Nanobody swaps against a glutamyl-tRNA reductase dimerisation domain protein

A lone lysine stood out among the acidic and neutral side chains of this mostly helical site. The target was a tetrapyrrole biosynthesis glutamyl-tRNA reductase dimerisation domain-containing protein from Haloferacaceae, and the binder was a nanobody. All structures and binding effects here were computed, not measured.

Target sequence: MTDLSPDVHAVLTQLLDEAREHVRAGDSETAYELVETGETVTKNKVPAGELKARLLHGWAELPSLVEHDPAVATEYLQSMQRLLDEQSG

Starting nanobody: QVKLEESGGGSVQTGGSLRLTCAASGRIFSLLDVGWFRQAPGKEREFVSGINGRGGILGYADSVKGRFTISRDNAKNTVDLQMNSLKPEDTAIYYCAATALQRSTLAESDLDYWGQGTQVTVSS

Numbering is sequential along each chain, with no antibody scheme. Every swap was made in the binder, on the best design so far, called the parent sequence.

Round 1 tried p.Leu101Val + p.Ser109Ile + p.Asp110Ile in CDR3. Leu101 had rested against target Asp7, Val8 and that lysine, Lys45. Asp110 had a backbone hydrogen bond to Lys45, and Ser109 had no lasting contact. Predicted binding was judged far worse. The variant could not be placed reliably, and no single swap could be blamed.

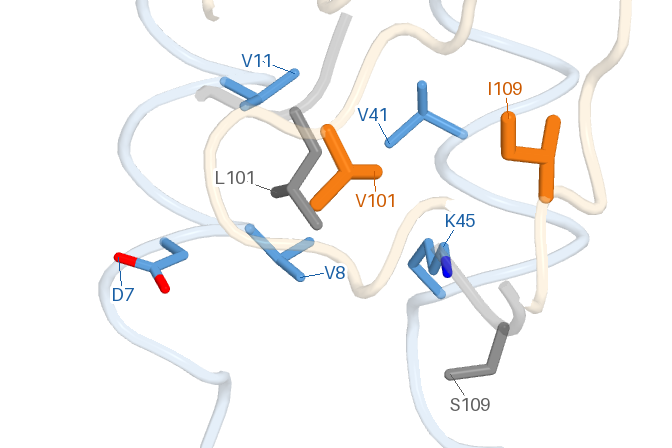
Swaps p.Leu101Val + p.Ser109Ile near target Val8 and Lys45, with old side chains gray, new ones orange and target residues blue. Throughout, dashed lines are the polar contacts of just the one model drawn; the text goes by what most predictions agree on, which may be fewer bonds.

Round 2 applied p.Arg103Gly to a CDR3 arginine salt-bridged to target Asp7. In the model, this rendered the binder less sticky. No dependable pose emerged, though the charge pair may have mattered in this version of the loop.

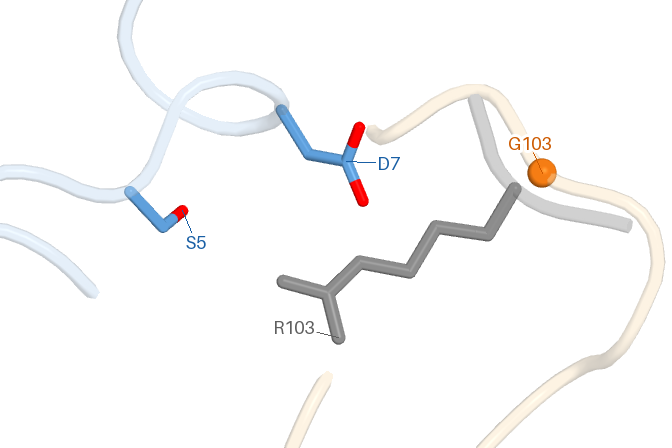
Swap p.Arg103Gly beside target Ser5 and Asp7.

Round 3 combined p.Leu111Ile + p.Asp112Leu in CDR3. Leu111 had no steady partner, while Asp112 had touched target Thr40, hydrogen-bonded to Asn44 and paired with Lys45. The variant roughly kept its predicted affinity and was not adopted. Leu112 lay against target Thr40 and Val41, and binder Asp110 took over the Lys45 salt bridge, perhaps offsetting the loss.

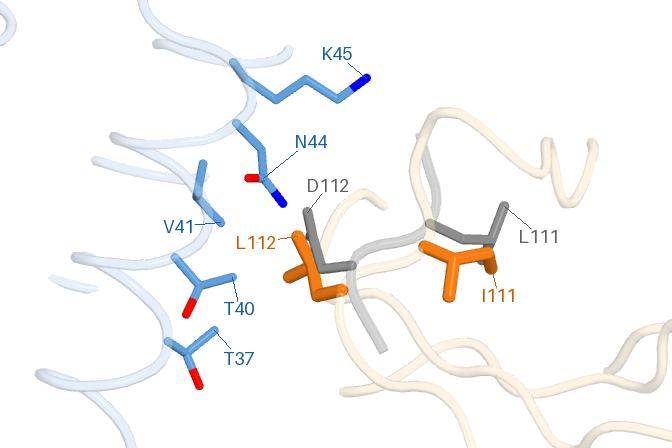
Swaps p.Leu111Ile + p.Asp112Leu near target Thr40, Val41, Asn44 and Lys45.

Round 4 tested p.Leu101Tyr, at the leucine touching target Asp7, Val8 and Lys45. It yielded a binder expected to grip less firmly. There was no trustworthy pose, but a bulky phenol ring plausibly fitted less well than leucine.

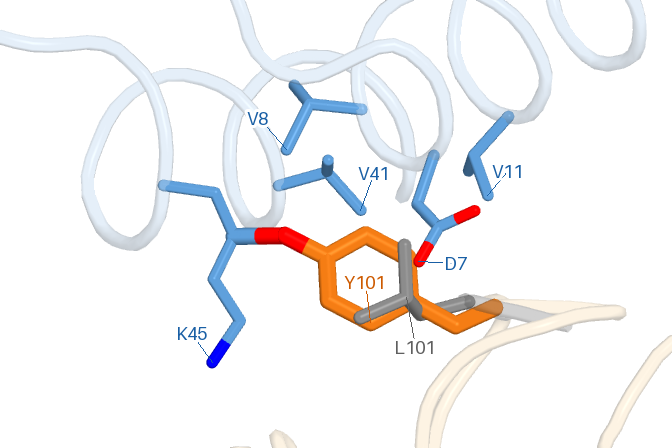
Swap p.Leu101Tyr near target Asp7, Val8, Val11 and Lys45.

Round 5 brought p.Arg27Asn + p.Ile28Phe to CDR1. Arg27 had lain along target Glu29, Thr30 and Glu33, and Ile28 against Leu34 and Thr37. The pair worsened modelled binding greatly and left the placement uncertain. Losing a positive charge beside glutamates may have hurt, as may the larger ring.

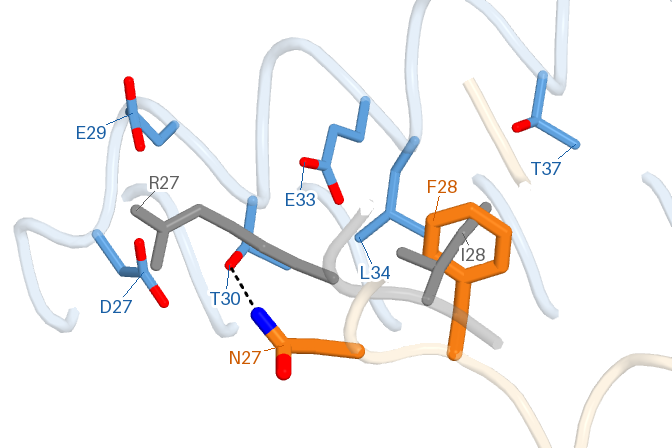
Swaps p.Arg27Asn + p.Ile28Phe near target Glu29, Glu33 and Leu34.

Round 6 took p.Asp112Leu alone, replacing the aspartate that met target Thr40, Asn44 and Lys45. Here the swap lowered predicted binding. No clear pose resulted. Giving up those polar bonds apparently carried a cost unless another change compensated.

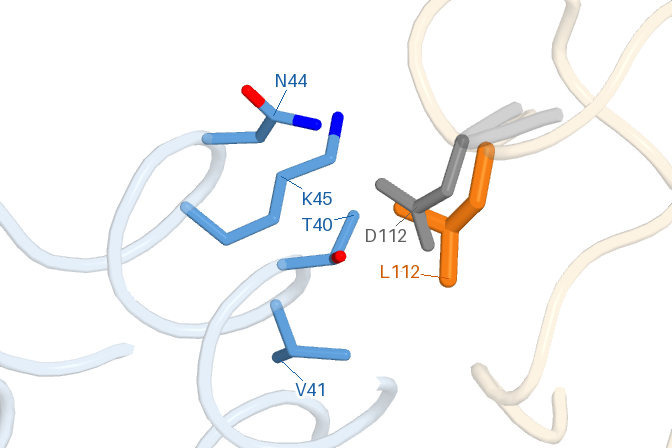
Swap p.Asp112Leu near target Thr40, Asn44 and Lys45.

Round 7 tried p.Leu32Phe + p.Asp112Leu, changing that same aspartate and a CDR1 leucine with no steady contact. Computed binding was judged better, and this became the parent sequence. Phe32 reached target Thr37, and Leu112 sat against Thr40 and Asn44. Target Lys45 gained a salt bridge from binder Asp110 and a backbone hydrogen bond from Ser109. Since Leu112 alone had hurt, the phenylalanine evidently made the difference, probably by covering helix surface that leucine could not reach.

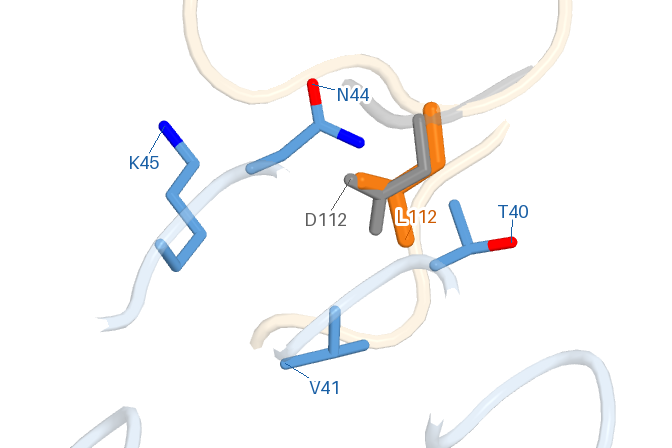
Swap p.Asp112Leu with target Thr40, Val41, Asn44 and Lys45.

Round 8 made p.Asp33Gln at a CDR1 position with no regular target partner. This rendered the binder stickier in the prediction, and it was carried forward. Gln33 made no steady contact either, so contacts did not explain the gain. Shedding negative charge near an acidic target may have helped.

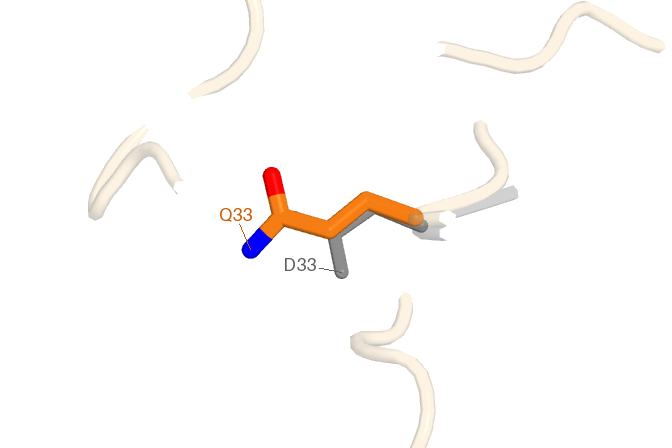
Swap p.Asp33Gln, with no target residue close enough to draw.

Round 9 tested p.Leu106Phe at a CDR3 leucine that had not engaged the target. The variant lost predicted affinity. The phenylalanine did not engage it either, leaving the cause unclear.

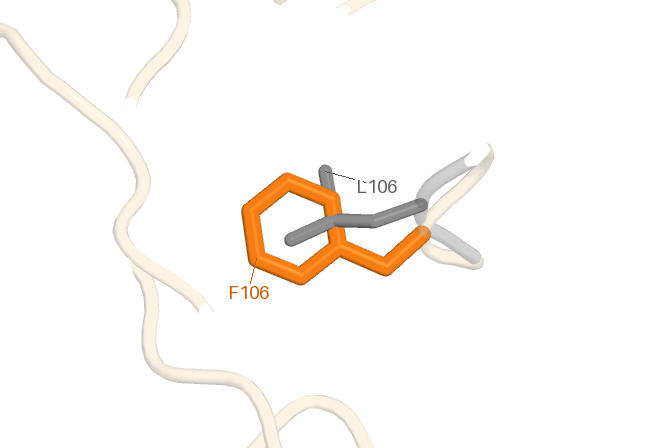
Swap p.Leu106Phe, with no target residue in range.

Round 10 combined p.Arg54Asn + p.Leu106Phe + p.Ala107Pro, across CDR2 and CDR3, all at positions without stable contacts. The resulting binder was predicted to grip far less firmly. None of the new residues found a partner. Lost positive charge or a proline-stiffened loop could have contributed, but neither was isolated.

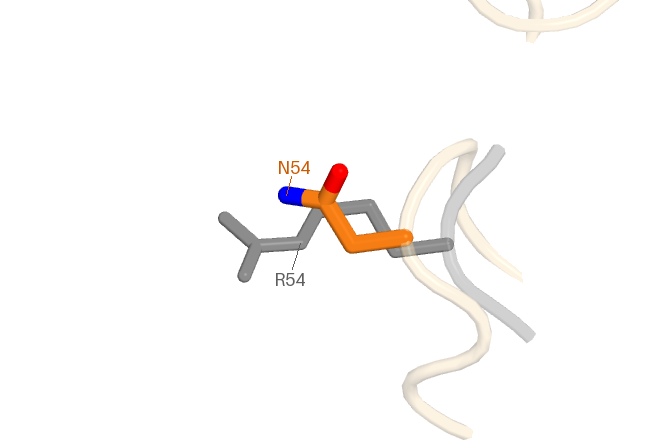
Swap p.Arg54Asn, with no target residue near enough to show.

Round 11 considered p.Arg103His. The arginine had paired with target Asp7 while sitting near the like-charged Lys45. The swap worsened modelled binding. His103 held no steady contact, and binder Leu112 lost touch with target Asn44. The salt bridge apparently still helped in this loop.

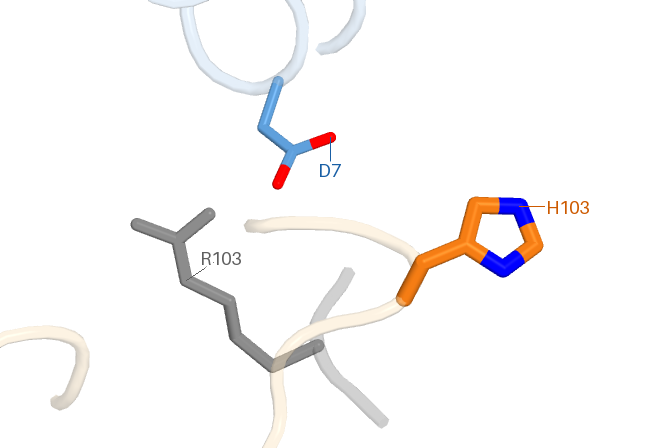
Swap p.Arg103His beside target Asp7.

Round 12 tried p.Gly26Lys + p.Phe32Asn + p.Leu101Gln. Gly26 in CDR1 had grazed target Glu33, Phe32 had covered Thr37, and Leu101 had met Val8, Val11 and Lys45. Here predicted binding fell sharply, with no convincing pose. Turning hydrophobic contact residues polar was a likely cause, though the effects could not be separated.

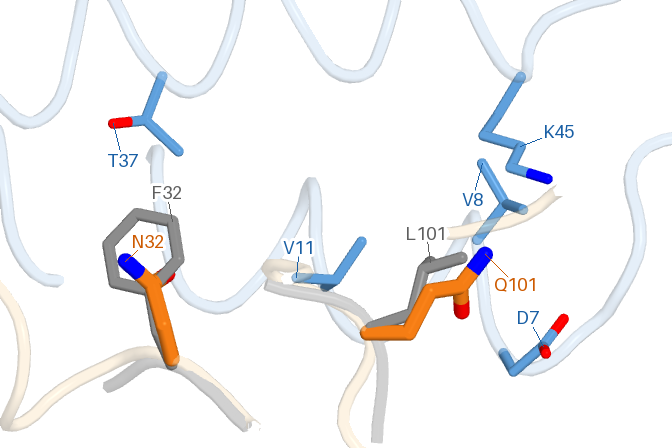
Swaps p.Phe32Asn + p.Leu101Gln, overlaid on the earlier pose, near target Val8, Val11, Thr37 and Lys45.

Round 13 applied p.Asp110Phe to the aspartate salt-bridged to target Lys45. Computed binding was judged far worse. Phe110 only brushed the lysine, which had presumably depended on this acid since binder Asp112 was replaced.

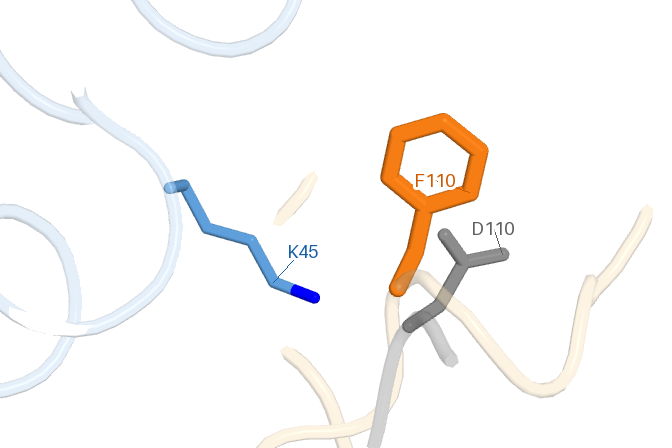
Swap p.Asp110Phe beside target Lys45.

Round 14 combined p.Arg103Gly + p.Leu106Phe + p.Leu111Ile. Only Arg103 had held a steady contact, bridging to target Asp7 close to Lys45. The set made the modelled binder stickier and became the parent sequence. None of the new residues touched the target consistently, so contacts did not explain it. Gly103 and Phe106 had each hurt alone in earlier backgrounds. Perhaps the loop settled differently with Ile111, or benefited from less repulsion near Lys45, but the credit belonged to the combination.

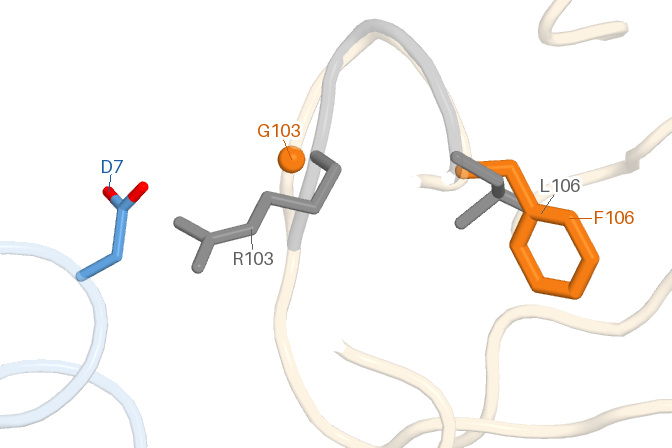
Swaps p.Arg103Gly + p.Leu106Phe with target Asp7.

Round 15 tested p.Gly26Tyr, at the glycine that skimmed target Glu33. The variant lost a great deal of predicted affinity. Yet Tyr26 lay against Glu33 and hydrogen-bonded to its backbone and to target Glu36. Those added contacts did not account for the drop. The loop may have needed glycine's backbone freedom.

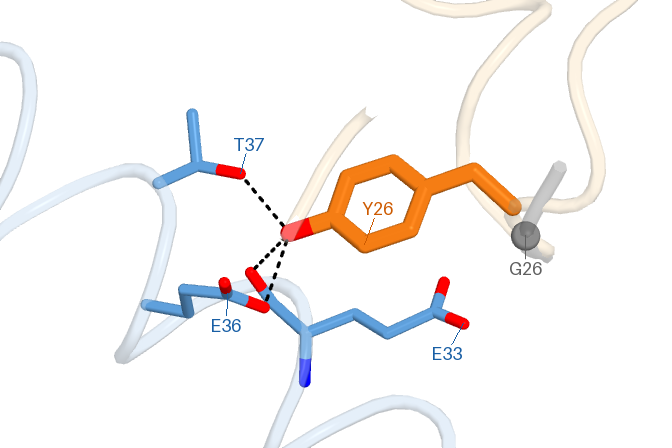
Swap p.Gly26Tyr near target Glu33, Glu36 and Thr37.

Round 16 made p.Arg27Phe, where arginine had lined target Glu29, Thr30 and Glu33, with a backbone hydrogen bond to the last. It yielded a binder expected to grip far less firmly, with no reliable placement. An uncharged ring was probably a poor substitute for a flexible cation on this acidic patch.

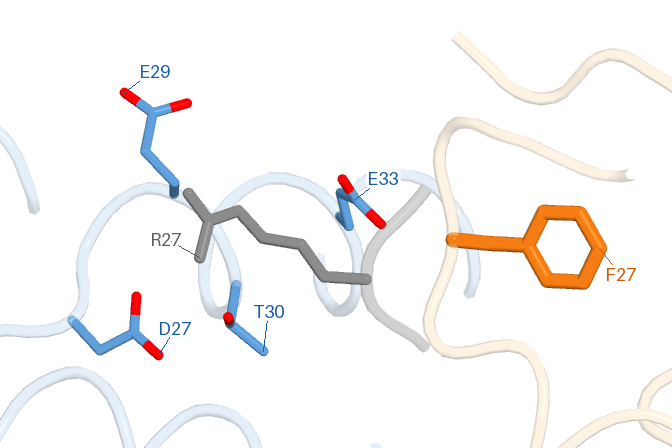
Swap p.Arg27Phe, overlaid on the earlier pose, near target Glu29, Thr30 and Glu33.

Round 17 considered p.Arg27Gly + p.Leu101Asn + p.Ser109Asn. Arg27 had occupied that acidic patch, Leu101 had touched target Val8, Val11 and Lys45, and Ser109 had its backbone hydrogen bond to Lys45. Together they worsened predicted binding severely, and no pose could be trusted. Weakening the contacts of CDR1 and CDR3 at once was the likely reason.

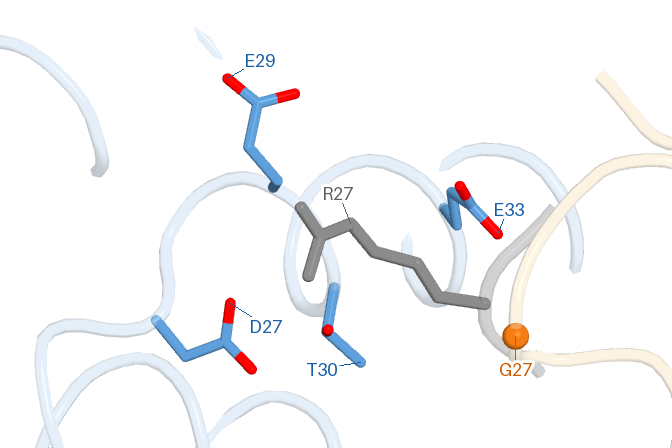
Swap p.Arg27Gly, overlaid on the earlier pose, near target Asp27, Glu29, Thr30 and Glu33.

The best design came from round 14 and was predicted to bind far better than the start. It carried p.Leu32Phe + p.Asp33Gln + p.Arg103Gly + p.Leu106Phe + p.Leu111Ile + p.Asp112Leu, and its interface was modelled with confidence.

Final nanobody: QVKLEESGGGSVQTGGSLRLTCAASGRIFSLFQVGWFRQAPGKEREFVSGINGRGGILGYADSVKGRFTISRDNAKNTVDLQMNSLKPEDTAIYYCAATALQGSTFAESDILYWGQGTQVTVSS

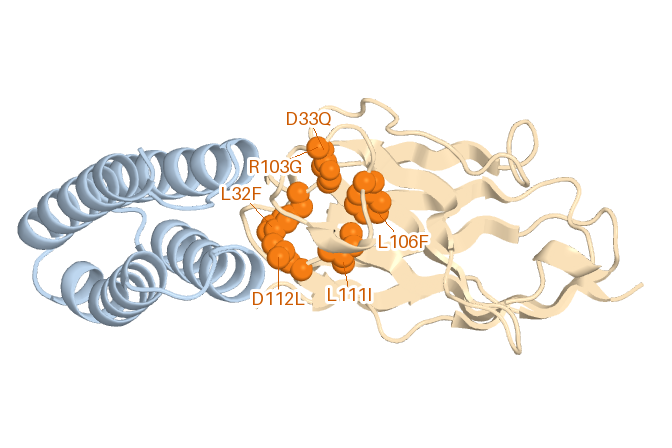
The whole final complex, with the target pale blue, the binder pale orange and side chains that differ from the start as orange spheres.

For this target, the predictions favored a CDR1 with a long, positive Arg27 on the target's Glu29 and Glu33 patch, a hydrophobic Ile28 against target Leu34, and an aromatic Phe32 over target Thr37. In CDR3 they favored an aliphatic Leu101 on target Val8 and Val11, and an acidic Asp110 paired with target Lys45, supported by a backbone hydrogen bond from Ser109. Binder Leu112 and Tyr113 covered target Thr40.

Away from direct contact, the models preferred neutral glutamine to aspartate at binder position 33. They argued against tyrosine in place of Gly26, against aromatic or polar replacements for Leu101, and against removing the charge at binder position 27 or 110. Gly103, Phe106 and Leu112 were favored only alongside their companion swaps, and each lowered predicted binding when introduced alone.